The target is a transposase from Selenomonas, an enzyme of the kind that moves DNA segments within genomes; the sequence used here may represent only one domain.

Target sequence: MLNFAWNQERALEVRAEEARADGRQEGRQEGRQEGLTASIRNVMHSMNFSVEKAMDVLQIPADERAKYAALVGQHV

The site is mostly helical. It begins with a stretch in which glycines (G23, G27, G31 and G35) recur among arginines and glutamates, passes through the polar S39 and N42, and ends in a more hydrophobic region that includes V43, M47, F49, V57 and L58. The starting design is a minibinder of 71 residues that meets this surface mainly through its second helix.

Starting binder sequence: MSREEKKRMIIKVFRLIFRLFNDFQEELRDIERRNPGGGSDEGRREIERIIERFIEQLRFLMAVLMYILFS

Structure prediction before any mutation:
């Protein structure tokens, strides 16, 4: 009885910690995307660069450039 | 890039750095106001988002500074 209840409580604690860790990682991923999108806009505005030039300076990977170009256009 | 152009752009970068820090501090104060006690899962998620956004924007400003210095 006590070992079963203790094991159930430990399993729930592990699942709760996994959910909290997932939430923190999702926050970091969202923050990274938001920061890079804002950075591209800031370069375009402050330096009068095209979106392509901004992404060159920030060294955005080629396979992500379509994504960030779309995100930059969404926040107009 | 001329020396005068570099100077003007460097000044812009420093202004952006100061604004970035002020905005970051204000966002942290806003999170604390919305999550008194500091322990909510939503509050911790928001803190992680704000910190990572700040780190990325700071890395961007360093990259721009390097571009100015070596262009």

All structures are modelled, and each mutation's effect is inferred from a computed assessment of the interface rather than measured. Every round mutates the baseline, meaning the best binder design up to that point.

## Round 1: R44A, R49K and Y67L

In the binder's second helix, R44 grazes target R20, while R49 lies against target G27, E30 and G31 and forms a salt bridge with E34. Binder Y67 rests on target F49 and V57 and hydrogen-bonds to K53. With all three mutated, predicted binding is much weaker, and no reliable complex emerges. Losing the aromatic ring or the arginine's guanidinium group could be responsible, but the effects cannot be separated.

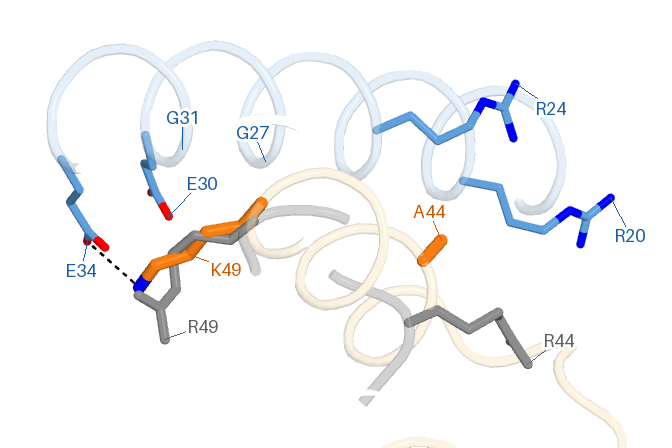
R49K and R44A near target R20, R24, G27, E30, G31 and E34, with old side chains in gray, new ones in orange and target residues in blue. Only one of the repeated predictions is pictured each time, with dashes for its possible hydrogen bonds; the description keeps to bonds found in a majority of the models.

## Round 2: E52D

This mutation shortens binder E52, which touches target R28, G31 and R32, by one methylene group. The calculation strongly disfavors it and cannot place the binder with confidence. Since the charge is preserved, the cause may be aspartate's shorter reach or its lower helix propensity.

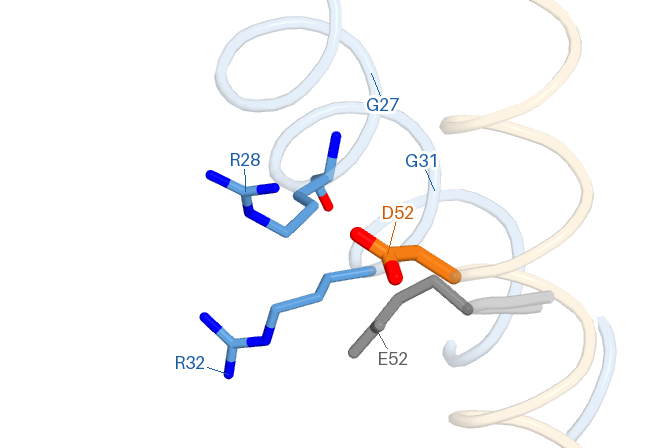
E52D beside target G27, R28, G31 and R32.

## Round 3: E56N

One turn further along, binder E56 lies against target R32 and G35. Predicted affinity falls sharply when it becomes asparagine, leaving no dependable model of the contacts. The shorter, neutral side chain plausibly gives up a general attraction to the target's arginines, and it is also less suited to a helix.

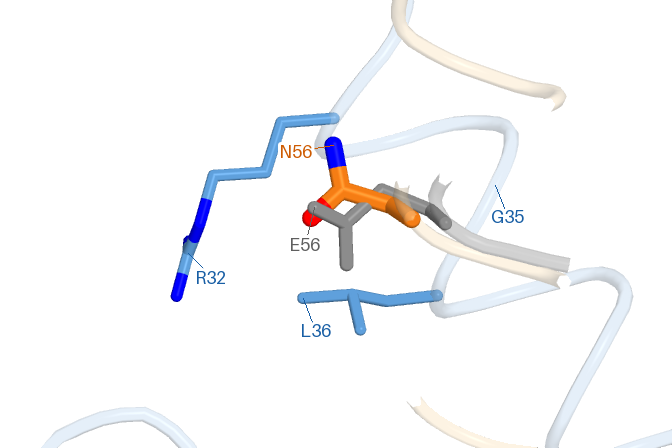
E56N with target R32, G35 and L36.

## Round 4: V13L, L16A and A63K

These binder residues make only marginal contacts: V13 and L16, in the first helix, with target M47 and S46 respectively, and A63, in the second, with target V57. The combination is predicted to be neutral and is not retained. L13 and A16 have no persistent partners, whereas K63 leans on target L58 and hydrogen-bonds to its backbone. A gain there may offset losses in the first helix, or all three effects may be small.

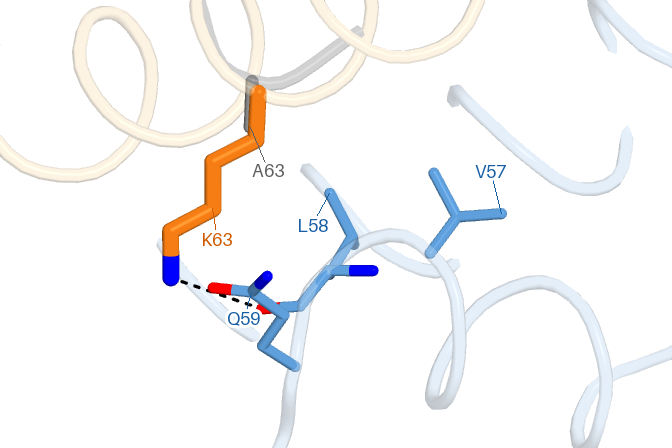
A63K next to target V57, L58 and Q59.

## Round 5: R53L

Binder R53 covers target G31 and G35 and pairs with the charge of E34. The predicted effect of leucine is strongly negative, and the binder's position becomes uncertain. A short, branched hydrocarbon cannot form that salt bridge, which probably helps to align the helices.

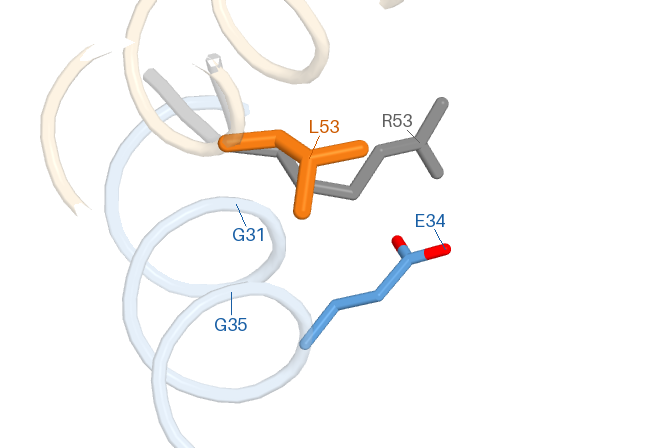
R53L opposite target G31, E34 and G35.

## Round 6: M9F

In the binder's first helix, M9 rests against target M47. Substituting phenylalanine is predicted to be highly deleterious, and no well-defined complex results. Both residues are hydrophobic, so shape is the likelier problem: a rigid ring may not fit where flexible methionine does.

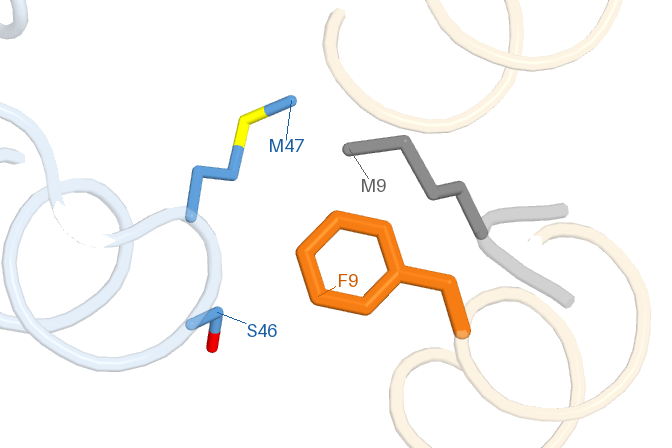
M9F near target S46 and M47.

## Round 7: D41Y, R49E and F60P

Binder D41 touches target R20, binder R49 bridges to target E34, and binder F60 sits on target S39 and L58. Mutating them together causes a steep fall in predicted affinity, with no trustworthy arrangement of the chains. Proline is likely to disrupt the second helix, and glutamate at 49 would face an acidic surface, although no single mutation can be blamed.

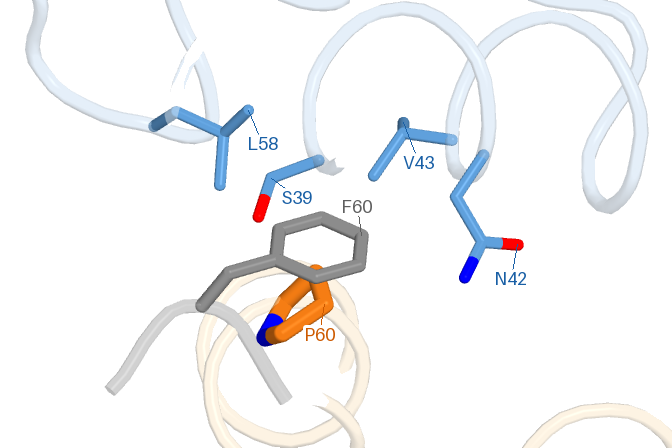
F60P among target S39, N42, V43 and L58.

## Round 8: R45Q, E48M and E56Q

Binder R45 forms salt bridges with target E26 and E30, binder E48 contacts target R24 and bridges to R28, and binder E56 adjoins target R32. Neutralizing all three makes predicted binding far weaker. The new contacts cannot be assigned, but the result suggests that charge complementarity matters collectively here, since side chains of broadly similar length do not substitute.

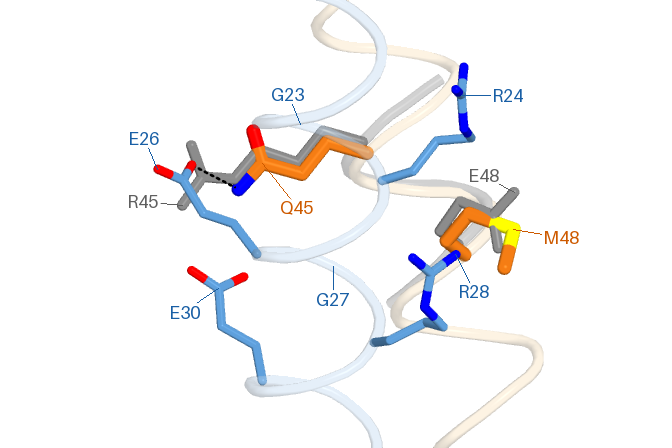
R45Q and E48M along target G23, R24, E26, G27, R28 and E30.

## Round 9: R49Y

Binder R49, which spans target G27, E30, G31 and E34, is now mutated alone. Tyrosine is heavily disfavored by the calculation, which finds no convincing bound position. The salt bridge to target E34 is necessarily lost, and this baseline may have too little support elsewhere to do without it.

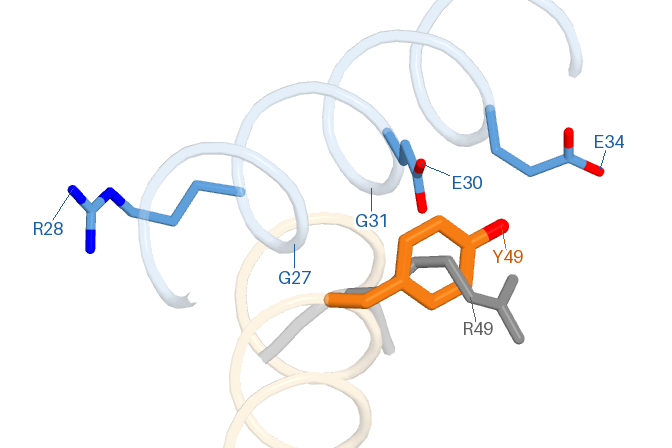
R49Y facing target G27, R28, E30, G31 and E34.

## Round 10: Q57I

Binder Q57 lies over target G35. With isoleucine in its place, predicted affinity drops a long way and the interface is no longer reliably defined. The original contact explains little, though a side chain branched close to the backbone may hinder the close approach that glycine allows.

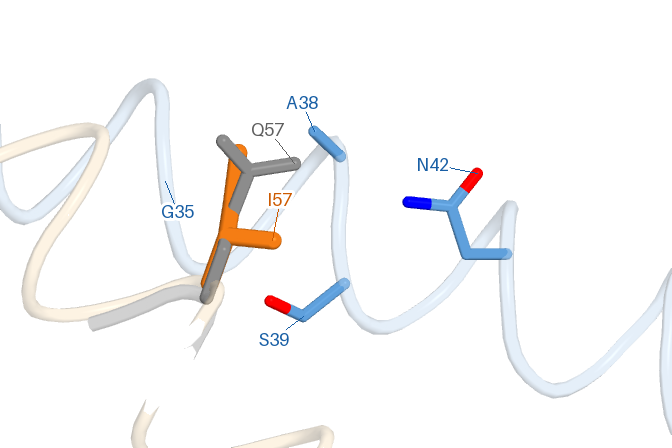
Q57I with target G35, A38, S39 and N42.

## Round 11: R49Q, E56F and Q57M

These mutations replace binder R49, a partner of target E34, along with binder E56 and Q57, which both touch target G35. Their joint predicted effect is severely negative, and the model does not settle on a credible complex. Removing two charges and adding hydrophobic bulk probably suits this polar stretch poorly, but the individual contributions are unknown.

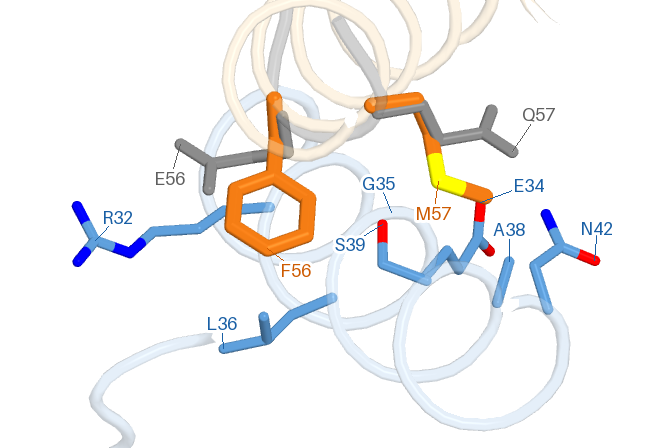
E56F and Q57M, with the variant superimposed on the earlier design's pose, near target R32, E34, G35, L36, A38, S39 and N42.

## Round 12: A63R

Binder A63 only just reaches target V57. Arginine is strongly favored by the calculation, and this design becomes the baseline. R63 lies against target L58 and Q59 and donates a hydrogen bond to the L58 backbone. Elsewhere, binder M9 gains contact with target F49, binder K12 with target M47, and binder E52 forms a salt bridge with target R32.

The long side chain appears to secure this end of the interface and help the rest settle. Lysine also reaches the L58 backbone in round 4 without a net gain, so either arginine's broader contact matters or the accompanying mutations there mask a benefit.

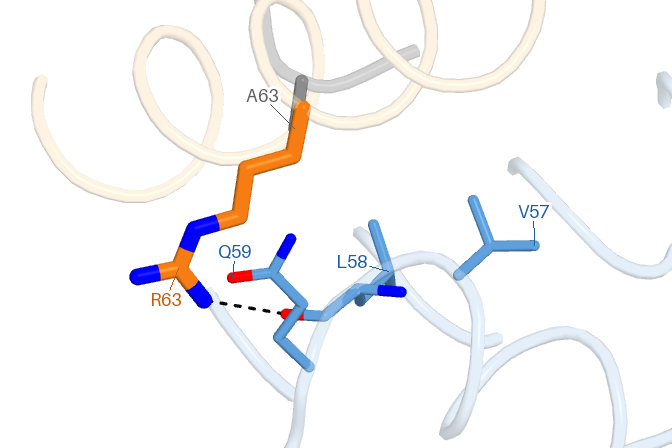
A63R beside target V57, L58 and Q59.

## Round 13: E48D

Binder E48 touches target R24 and R28 but forms a salt bridge only with R28. Shortening it leaves predicted affinity essentially unchanged, so glutamate stays. D48 bridges to both arginines, while binder K12 loses its contact with target M47. Two flexible arginines can apparently accommodate an acid of either length.

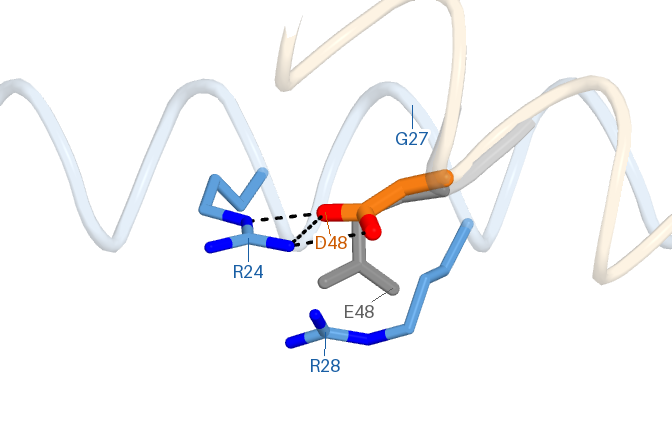
E48D near target R24, G27 and R28.

## Round 14: M9K

In the current baseline, binder M9 contacts both target M47 and F49. Predicted binding is weaker with lysine, which keeps the M47 contact but not the one with F49. The salt bridge from binder E52 to target R32 disappears, binder K12 shifts its packing from target M47 to S46, and binder E48 and E56 pick up target G27 and L36 respectively. Taken with M9F, this suggests that the position prefers a side chain that is both nonpolar and flexible.

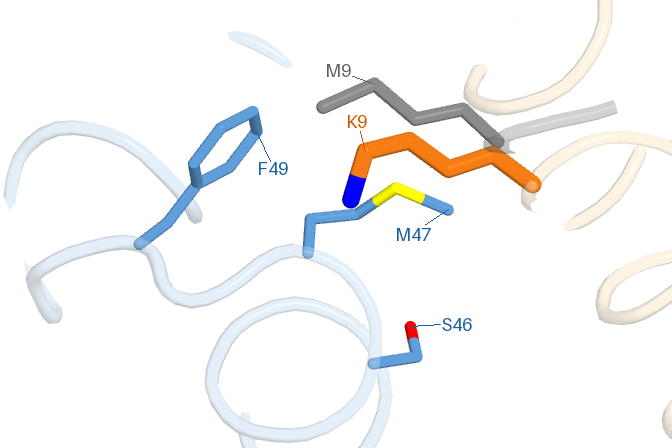
M9K against target S46, M47 and F49.

## Round 15: E52L

Binder E52 now bridges to target R32 while also touching R28 and G31. Leucine is predicted to be very deleterious, and the bound arrangement becomes unreliable. The lost charge may contribute, but aspartate retains it and also fares badly. Both replacements branch nearer the backbone than glutamate, which may crowd the approach to target G31.

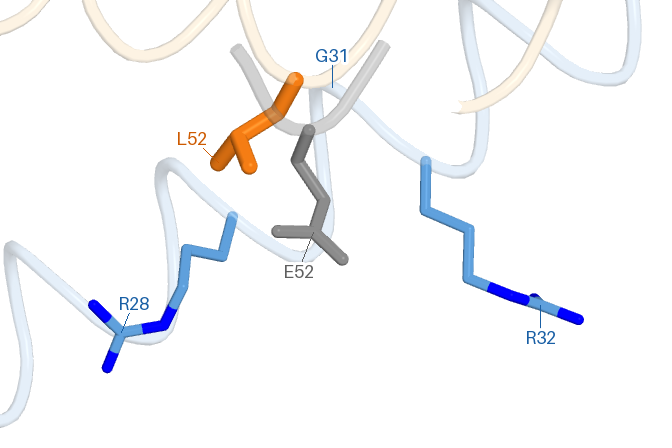
E52L opposite target R28, G31 and R32.

## Round 16: Y67W

Near the binder's C terminus, Y67 sits on target F49 and V57 and hydrogen-bonds to K53. Predicted affinity rises with tryptophan, which joins R63 in the baseline. W67 keeps both hydrophobic partners and rests against target K53 without the hydrogen bond, while binder R63 loses its packing against target L58. The larger ring probably covers this patch well enough to outweigh those losses.

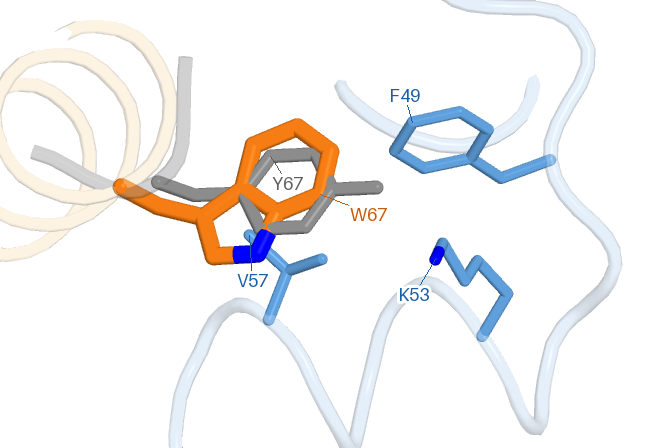
Y67W with target F49, K53 and V57.

## Round 17: E48D

The shorter acid is tested again in the design containing W67, where binder E48 still touches target R24 and bridges to R28. The calculation is indifferent to the change, and the baseline stands. D48 again pairs with both arginines, and binder Q57 gains a hydrogen bond to target N42. Extra polar contacts need not improve a design, perhaps because exposed groups already interact well with water.

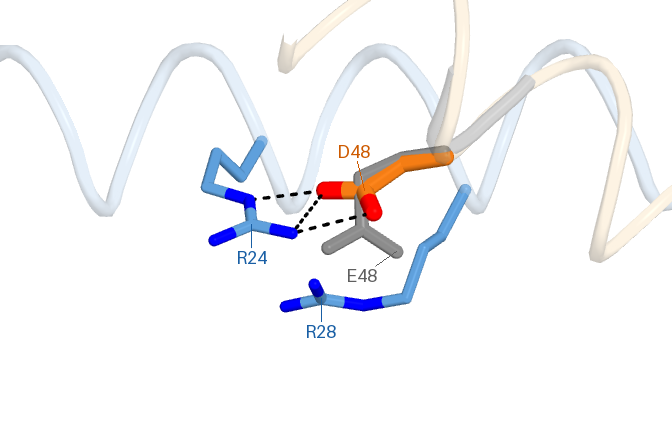
E48D beside target R24 and R28.

## Round 18: E52A, F60N and L61Y

Binder E52 contacts target R28 and G31 and bridges to R32. Binder F60 lies against target L36, S39, L58 and I60, whereas binder L61 has no consistent partner on the target. The three mutations together are predicted to be beneficial, and all are carried forward.

A52 still touches target R28 and G31 but gives up the salt bridge. N60 keeps contact with target S39 and L58 and adds a hydrogen bond to S39. Y61 reaches target S39 and V43 and hydrogen-bonds to N42. Meanwhile, binder R63 regains its packing against target L58, and binder L16 loses contact with target N42.

Asparagine and tyrosine plausibly suit the polar middle of the site, and alanine, being small and helix-favoring, may fit where aspartate and leucine do not. None is tested alone, however, so gains at one position could conceal a cost at another.

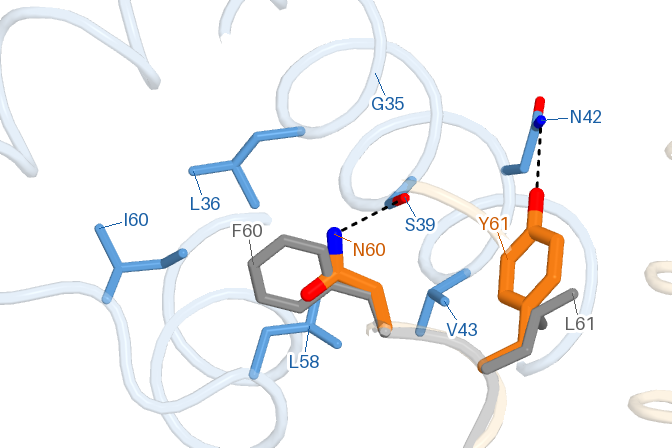
F60N and L61Y among target G35, L36, S39, N42, V43, L58 and I60.

## Round 19: R49Y

In this baseline, binder R49 touches target G27 and E30 and retains its salt bridge with E34. Tyrosine now leaves predicted binding about the same, and it is not adopted. Y49 lies across target G27, E30, G31 and E34, while binder R45 loses contact with target G23 and binder R53 loses its bridge to target E34. The contrast with round 9 suggests that the mutations accumulated since then make the interface less dependent on these charge pairs.

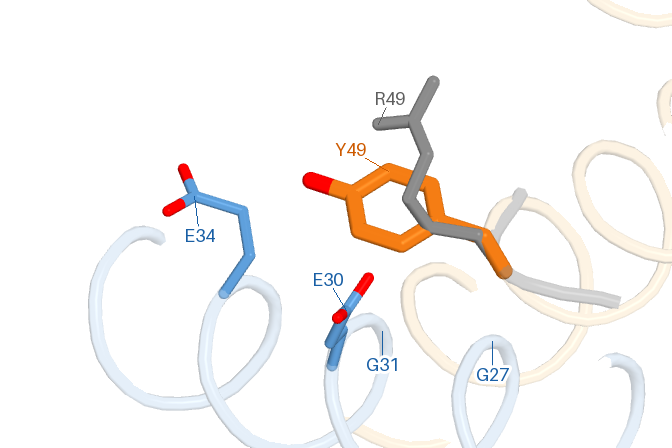
R49Y across target G27, E30, G31 and E34.

## The resulting design and the target's preferences

The best design is that of round 18, which carries E52A, F60N, L61Y, A63R and Y67W. Its predicted binding is far stronger than that of the starting design, and its interface is modelled with confidence.

Final binder sequence: MSREEKKRMIIKVFRLIFRLFNDFQEELRDIERRNPGGGSDEGRREIERIIARFIEQLRNYMRVLMWILFS

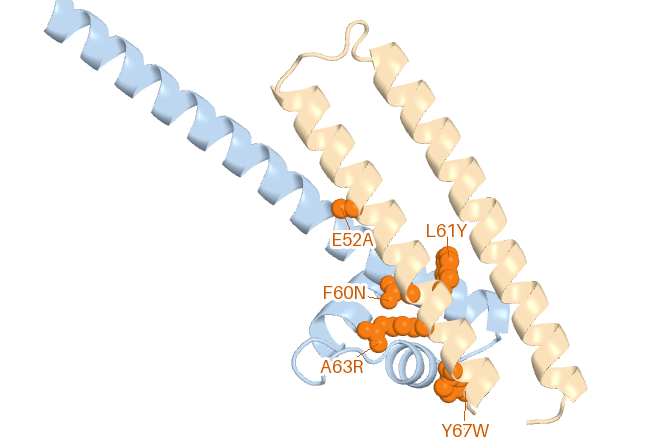
The final complex, with the target in pale blue, the binder in pale orange and side chains that differ from the start as orange spheres.

Along the target's glycine-rich stretch, the predictions favor a binder helix with complementary charges: R45 facing target E26 and E30, R49 and R53 facing target E34, either acid at 48 facing target R24 and R28, and E56 beside target R32. In the middle of the site, they favor the hydrogen-bonding binder residues N60 and Y61 against target S39 and N42, in combination with a small A52.

The clearest individual gains come at the hydrophobic end, from a long arginine at binder position 63 reaching target L58 and Q59, and a broad tryptophan at 67 covering target F49, K53 and V57. Nearby, flexible methionine at binder position 9 suits target M47 and F49 better than phenylalanine or lysine does.

The calculations disfavor aspartate or leucine at binder position 52, leucine at 53, asparagine at 56 and isoleucine at 57, all of which face target glycines. They also disfavor the combinations that strip several charges or put proline in the second helix. Tyrosine at 49 is tolerated only in the improved design, so the predictions support keeping the charge pairs until the rest of the interface is well established.